Target, an HTH arsR-type domain-containing protein: MDMNYNKYDEDAEMLKALAHPVRLCIVNGLLGKGTCNVSFMQNCLGMPQSTVSQHLQKLRVAGIVKGERTGTEITYSVCNPKVEKILEILNT

Starting binder, an antibody Fv: VH: EVQLVQSGAEVKKPGASVKVSCKASGYSITYHLLHWVRQAPGQGLEWIGYINLYYGQTTYRRKFQGRVTMTADTSTSTVYMELSSLRSEDTAVYYCARFINYFVPKSDDYWGQGTLVTVSS VL: DVQVTQSPSSLSASVGDRVTITCRSSQSNVPYGGSDLFSWYLHKPGKAPQLLIYEASKRASGVPDRFSGSGSGTDFTLTISSLQPEDFATYYCQQNYDNPLTFGQGTKVEIK

Backbone model:
Amino acid sequence: MDMNYNKYDEDAEMLKALAHPVRLCIVNGLLGKGTCNVSFMQNCLGMPQSTVSQHLQKLRVAGIVKGERTGTEITYSVCNPKVEKILEILNT
Amino acid sequence: EVQLVQSGAEVKKPGASVKVSCKASGYSITYHLLHWVRQAPGQGLEWIGYINLYYGQTTYRRKFQGRVTMTADTSTSTVYMELSSLRSEDTAVYYCARFINYFVPKSDDYWGQGTLVTVSS
Amino acid sequence: DVQVTQSPSSLSASVGDRVTITCRSSQSNVPYGGSDLFSWYLHKPGKAPQLLIYEASKRASGVPDRFSGSGSGTDFTLTISSLQPEDFATYYCQQNYDNPLTFGQGTKVEIK
């Protein structure tokens, strides 16, 4: 029997990356703000820059956010269409 | 309903310390920043800093660094702000506040009633 | 640090007047398209500050329609379209996008 589990690999990695309260908060904030740099998120969330960057990296590797360099800053935005729908469900 | 209730007024001498409490109800203090703001007589509002209990992070305005300490007791849902080496210019009403968080849905702004600290010789 | 300069420092007005208060921030917090984290507070003696406007233009819960905020980048305005007796207070703007969070110096609105 050929059970095609592999079709869920991307969704499973996305869900694993979202399975953290801080990363859900970051994703919700980015969906509402459009784009943010690390300093902005650090100040809004009240946590160290290195901690914000670590969470952003996990989200980026999972294809949830992308970073773009503008001058000396990197700004982040959500780049996964399913994530908005997931957050809408979670926020009910 | 979210409520922030602060300890009562205090009179202190220069050089002493004061510890103001802020008891929260209606939410978990672990998941929200709690800020402290003061207003000296005839002056505007001045931000002191905040505590993030989830990460154990405190951030203080530079002029208070070394004199202010924020701690909490999660079992009583209470945050404390201690200010040491008091001077007359530290006479103010001290507020705790949970500011609106733009990264969290349905977030609102909540303030304690204020605590008058008087520093007099 | 982000400096916030508020103007005027005081004004006298009558009930029904339109009141405008301005703030200027020394730097913008939204270089890349997000919202301005700029707030307006009302403060009366013996009471805690009350949030009126957040994100430059959004009214906080329970705030009457006569209060509106506008502006972006470095220049922000609070407008009270028709001043009411309960609106005589001191108003503060606040930037909350970079630590230390800073307030304007305040604008005392007094009855003429």

The site on the target includes helical residues from V22 to K33 and from F40 to L45, the loops T35–N37 and G46–P48, and a stretch of strand and loop from T70 to T75. Binder residues are marked HC for heavy chain or LC for light chain and numbered sequentially along each, while unmarked residues belong to the target. All structures and binding outcomes here are computed predictions, not measurements. Each mutant is built on the best design so far and compared with it.

The first mutant is HC Y102→F + LC D98→E + LC N99→D, in CDR-H3 and CDR-L3. The starting binder cannot be placed reliably on the target, so the contacts of the old residues are unknown. This form of the binder is predicted to grip the target less tightly. Its placement is also uncertain, and the effects of the lost hydroxyl, longer acid and added charge cannot be separated.

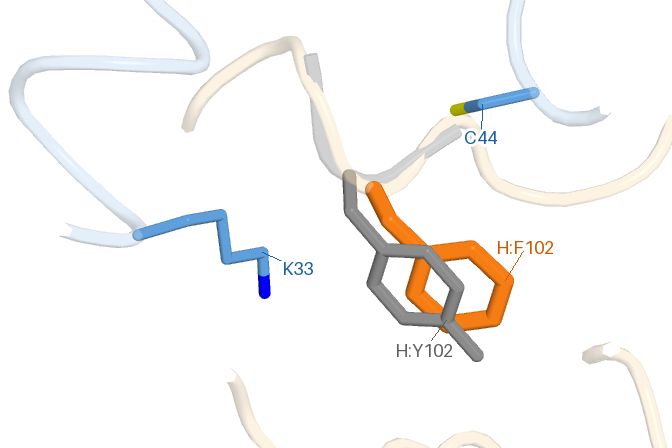
HC Y102→F, with the old side chain gray, the new one orange, and target K33 and C44 blue. These views use one predicted model apiece and draw its polar contacts as dashes; the text counts only contacts that most of the models share.

HC L33→N puts a polar amide in place of a CDR-H1 leucine whose partners are unknown. If tested, it is expected to come out behind the starting design. No dependable binding geometry emerges to explain why.

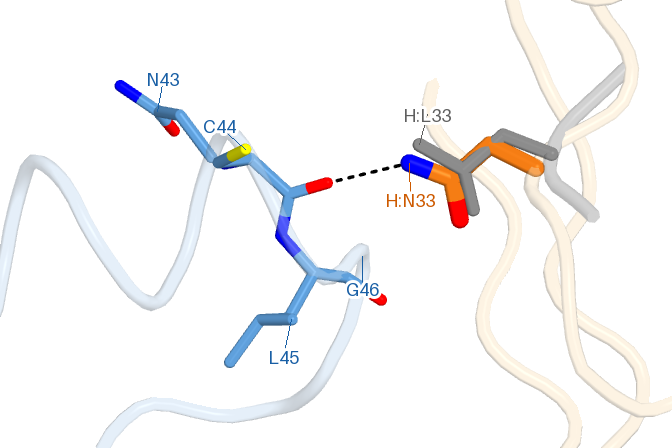
HC L33→N with target N43, C44, L45 and G46.

HC L33→V replaces the same leucine with a shorter, β-branched hydrophobic residue. Per the model, it probably impairs recognition of the target. The complex is again too uncertain to interpret, and the starting design stays.

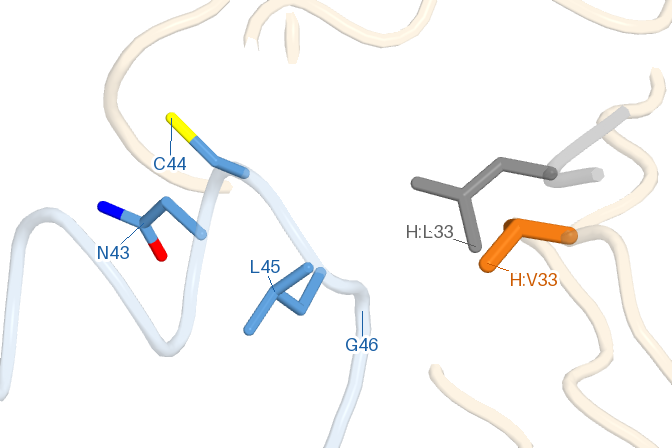
HC L33→V with target N43, C44, L45 and G46.

LC G33→N adds a side chain to a CDR-L1 glycine, also without assignable contacts. Its predicted effect on binding is to improve it. The binder now takes a defined position, with LC N33 grazing K33 and T35. Such light contact suggests that some of the benefit comes from restricting a flexible loop. The change is kept.

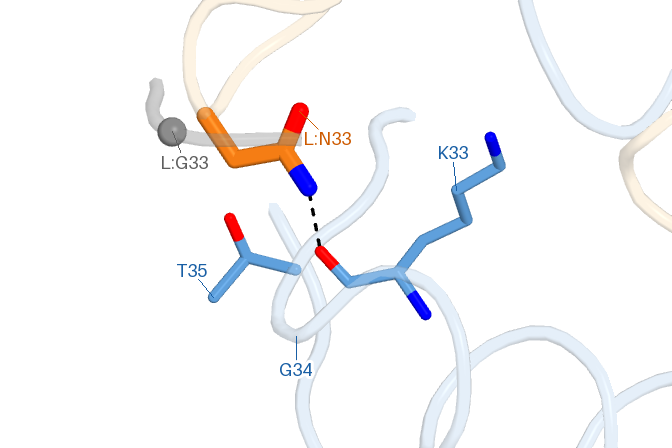
LC G33→N with target K33, G34 and T35.

HC P105→Y replaces a CDR-H3 proline that only brushes N28. This form is predicted to grip the target less tightly than the best design so far. It no longer has a reliable placement, perhaps because the proline ring helps shape the loop or because tyrosine is too bulky.

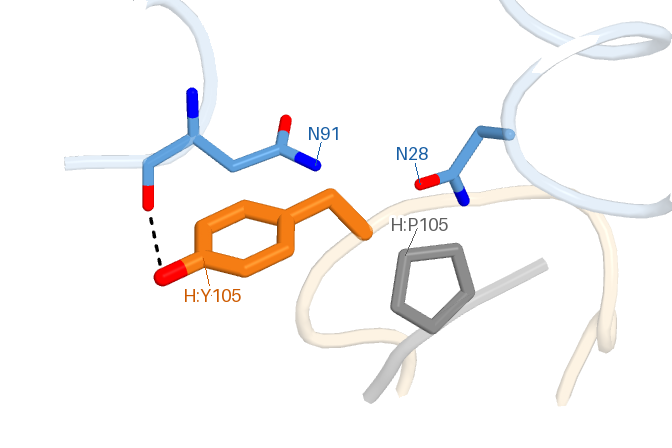
HC P105→Y with target N28 and N91.

HC N52→Y alters a CDR-H2 asparagine that rests against G46 and hydrogen-bonds to the backbone of L45 and G46. If tested, it is expected to fall far behind the best design so far. The model cannot settle on a position for it. A small amide can approach exposed backbone closely, whereas a tyrosine ring probably cannot fit the same space.

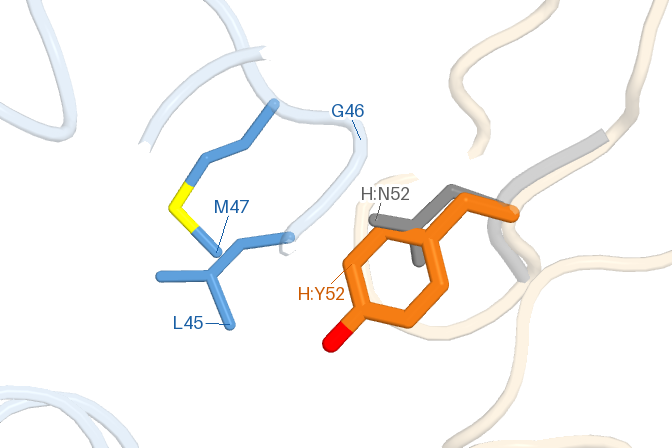
HC N52→Y, laid onto the earlier design's pose, with target L45, G46 and M47.

Next comes HC L33→N + HC Y102→H + HC V104→I. Beforehand, HC L33 lies against L45 and G46, HC Y102 lies against K33 and F40, and HC V104 just reaches C25. Per the model, the combination probably enhances recognition of the target, and all three changes are carried forward.

HC N33 now hydrogen-bonds to the backbone of N43 and C44. HC H102 keeps the F40 contact and bonds through its own backbone to K33, while HC I104 grazes C25 and L45. Nearby, HC Y55 leaves V22 and H55 for P48, and HC N52 loses its bond to G46. The new hydrogen bonds plausibly help, but no single change can take the credit. HC L33→N alone is unfavorable in the starting design, so its value may depend on its surroundings.

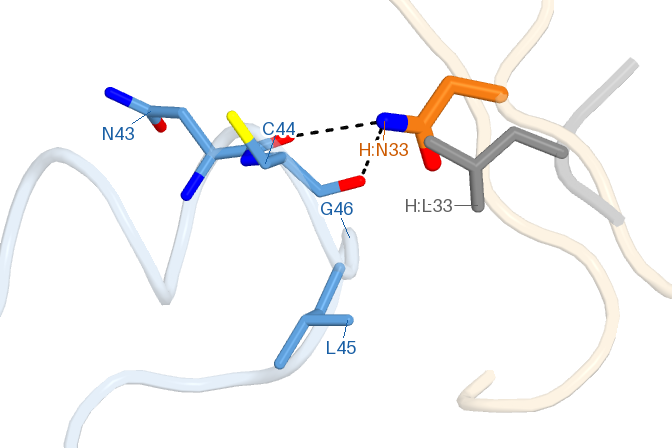
HC L33→N with target N43, C44, L45 and G46.

LC Y32→K exchanges a CDR-L1 ring that sits against C36 and F40 for a flexible, positive side chain. Its computed effect on binding is to reduce it sharply. The lysine only skims E73 and T75, and although LC Y97 now meets F40, HC N33 loses its bond to the C44 backbone. Lysine is probably a poor substitute for the broad packing surface of tyrosine.

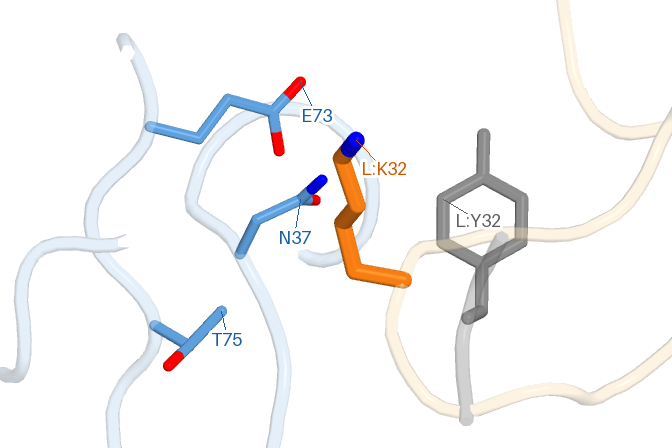
LC Y32→K, with the old binder laid onto the new pose, beside target N37, E73 and T75.

LC V30→F enlarges a CDR-L1 residue that has no consistent contact with the target. This form is predicted to grip the target far more tightly, and it becomes the best design so far.

The phenylalanine makes no consistent contact either, but its neighbors rearrange. LC N33 trades a hydrogen bond to the K33 backbone for one to the N37 backbone and settles against F40. LC S35 gains a hydrogen bond to K33, and the positive LC K58 is no longer close to that target lysine. The likely benefit is indirect: the larger residue reshapes or supports the loop so that other side chains fit better.

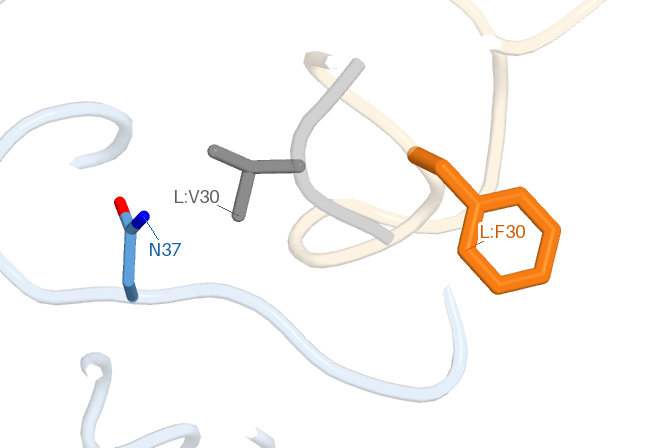
LC V30→F with target N37.

HC Q57→Y replaces a CDR-H2 glutamine that rests on G46. If tested, it is expected to come out far behind the best design so far. The tyrosine reaches M47 and P48, and HC Y55 regains V22 and H55. However, HC N33 exchanges its bonds to the N43 and C44 backbone for one to the L45 backbone, which HC N52 loses. The ring seems to gain peripheral packing at the expense of the central hydrogen bonds.

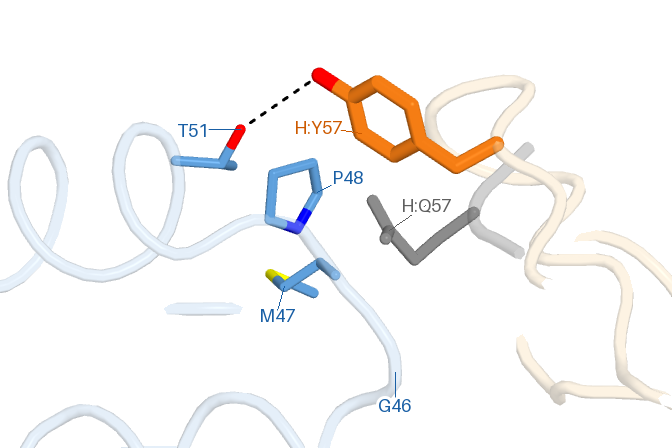
HC Q57→Y with target G46, M47, P48 and T51.

Consider next HC Q57→Y + LC Y32→H + LC Y97→Q. In the best design so far, HC Q57 touches G46, LC Y32 now lies across T70, E73 and T75, and LC Y97 in CDR-L3 brushes N37, N43 and E73. Per the model, this mutant probably impairs recognition of the target.

HC Y57 meets M47 and P48 and hydrogen-bonds to T51, LC H32 retains only E73, and the backbone of LC Q97 bonds to N43. HC Y31 and HC Y54 pick up contacts along H20–V22, but HC N33 loses its bond to N43 and HC H102 leaves F40. The predicted loss is milder than with HC Q57→Y alone, so the light-chain changes together may partly compensate.

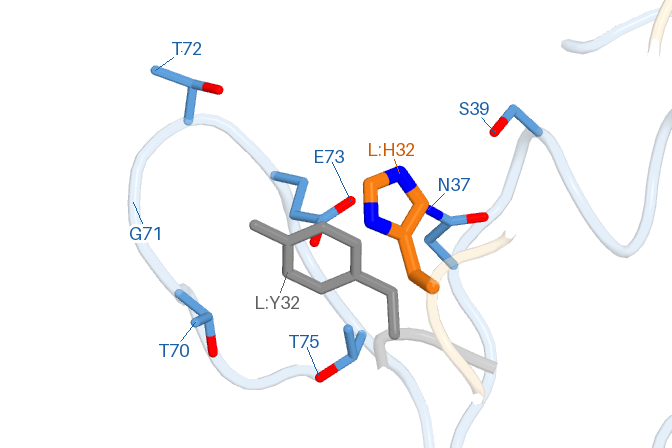
LC Y32→H with target N37, S39, T70–E73 and T75.

HC Q57→Y + LC Y32→H + LC L101→I again alters the partners of G46 and the T70–T75 stretch, along with a CDR-L3 leucine that has no lasting target contact. Its predicted effect on binding is a large reduction. HC Y57 again engages M47, P48 and T51, LC H32 merely grazes T35 and T70, and LC I101 remains unengaged. HC N33 loses its bonds to N43 and C44, and new heavy-chain packing on H20 and P21 apparently cannot make up the difference.

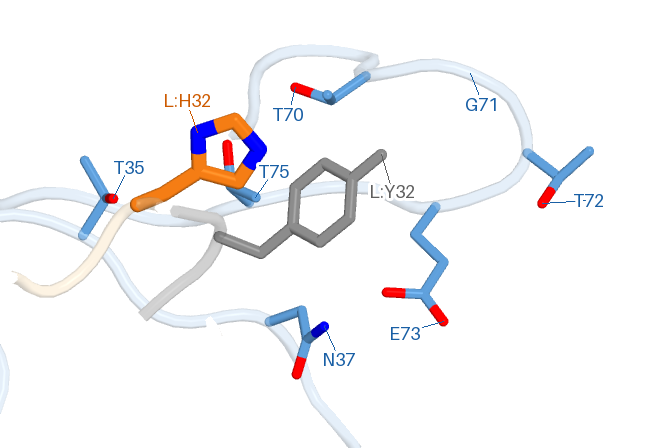
LC Y32→H with target T35, N37, T70–E73 and T75.

HC Q57→Y + LC N29→V + LC Y32→H combines the same pair with a change to a CDR-L1 asparagine that has no regular target partner. This form is predicted to grip the target far less tightly. LC V29 finds no partner, LC H32 skims T35, N37 and E73, and the heavy chain again gains contacts with T51 and H20–V22. The bonds from HC N33 to N43 and from LC N33 to N37 disappear. Every mutant containing HC Q57→Y loses that HC N33 bond, which suggests a shared cause.

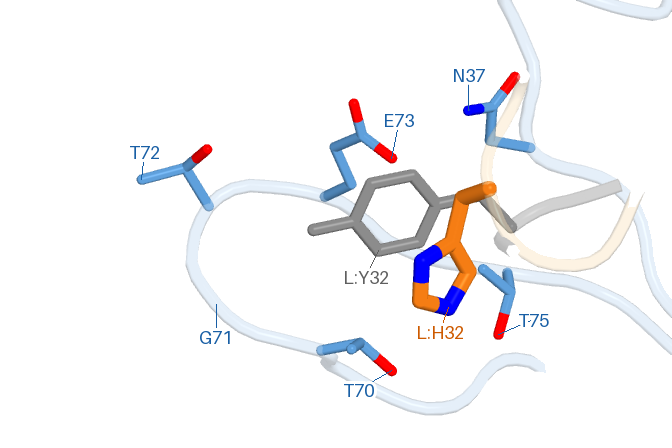
LC Y32→H with target N37, T70–E73 and T75.

LC N96→L makes a CDR-L3 position hydrophobic, where the asparagine has no persistent target contact. If tested, it is expected to trail far behind the best design so far. The leucine only brushes N43, and the contacts do not explain the loss.

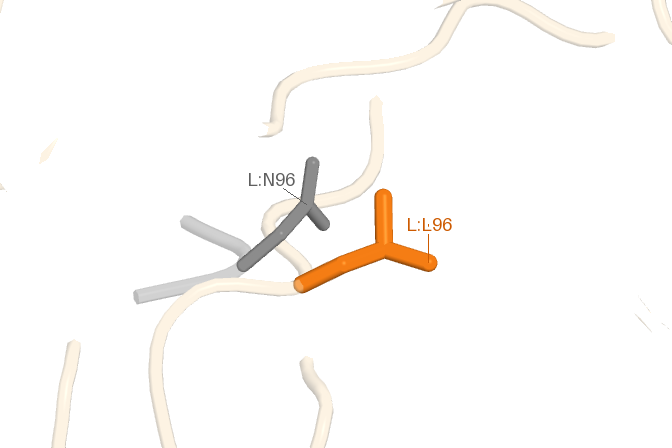
LC N96→L, with no target residue close enough to be drawn.

HC N101→L + LC S35→T + LC N99→G alters a set of small polar residues. HC N101 rests on C44 and hydrogen-bonds to its backbone, LC S35 bonds to K33, and LC N99 bonds to N43. Per the model, the combination probably impairs recognition severely, and the binder's position becomes uncertain. Leucine and glycine cannot form side-chain hydrogen bonds, a plausible cause, although the share of each change is unknown.

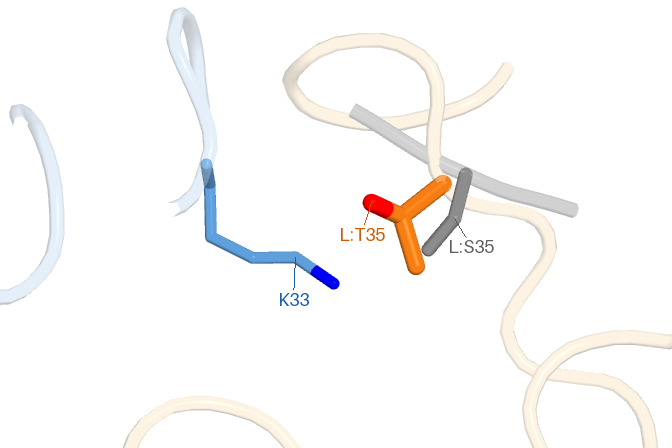
LC S35→T, laid onto the earlier design's pose, with target K33.

HC N33→F + HC Y50→F + LC Y97→F removes an amide and two hydroxyls. HC N33 bonds to the backbone of N43 and C44, HC Y50 rests on G46, and LC Y97 lightly touches N37, N43 and E73. The computed effect on binding is to reduce it greatly. HC F33 lies against C44, L45 and G46, but the other new rings find no stable contact. HC H102 leaves F40, LC N33 loses its bond to N37, and LC K58 again approaches the like charge of K33. Nonpolar contact seems not to replace the polar network, though no change is isolated.

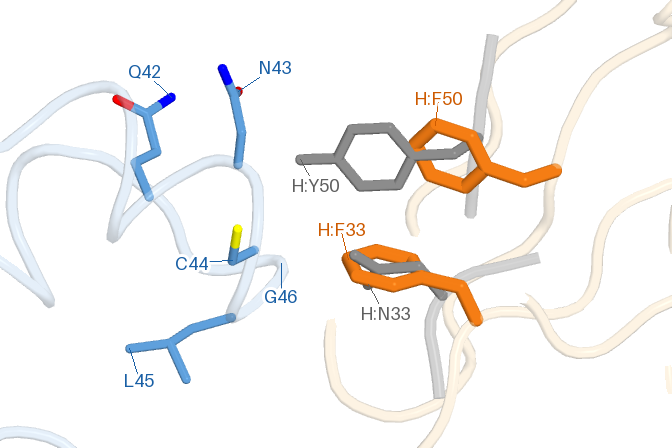
HC N33→F + HC Y50→F with target Q42, N43, C44, L45 and G46.

The best design overall carries HC L33→N + HC Y102→H + HC V104→I + LC V30→F + LC G33→N. It has a confidently modelled interface and is predicted to bind far better than the starting design.

Final binder: VH: EVQLVQSGAEVKKPGASVKVSCKASGYSITYHNLHWVRQAPGQGLEWIGYINLYYGQTTYRRKFQGRVTMTADTSTSTVYMELSSLRSEDTAVYYCARFINHFIPKSDDYWGQGTLVTVSS VL: DVQVTQSPSSLSASVGDRVTITCRSSQSNFPYNGSDLFSWYLHKPGKAPQLLIYEASKRASGVPDRFSGSGSGTDFTLTISSLQPEDFATYYCQQNYDNPLTFGQGTKVEIK

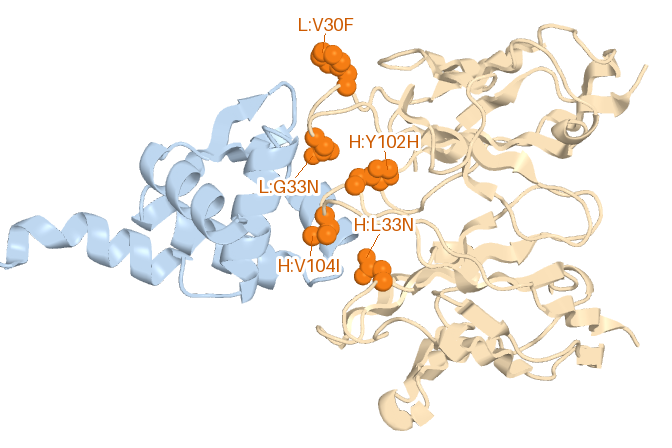
The whole final complex, with the target pale blue, the binder pale orange, and side chains that differ from the start as orange spheres.

Against this target, the predictions favor a hydrophobic center ringed by small polar side chains. HC F103, which no mutant varies, forms that center against I26, G29, L30, C36, F40, M41, C44 and L45. HC I104 adds packing on L45, as do HC H102 and LC L37 on F40. Around them, asparagines bond to the target's backbone: HC N33, HC N52 and HC N101 along N43–L45, and LC N33 at N37. LC N99 also bonds to N43. The target's K33 is met by a salt bridge from LC E55 and by hydrogen bonds from LC S35 and the HC H102 backbone.

The predictions also favor tyrosine at LC 32 against the T70–T75 stretch, glutamine at HC 57 beside G46, and residues that may act through loop shape, namely LC F30, LC N96 and HC P105. They disfavor tyrosine at HC 52 or HC 57, lysine at LC 32, and combinations that replace the hydrogen-bonding amides with nonpolar residues. Extra contact at the rim is not predicted to pay when it disturbs the backbone hydrogen bonds near the center.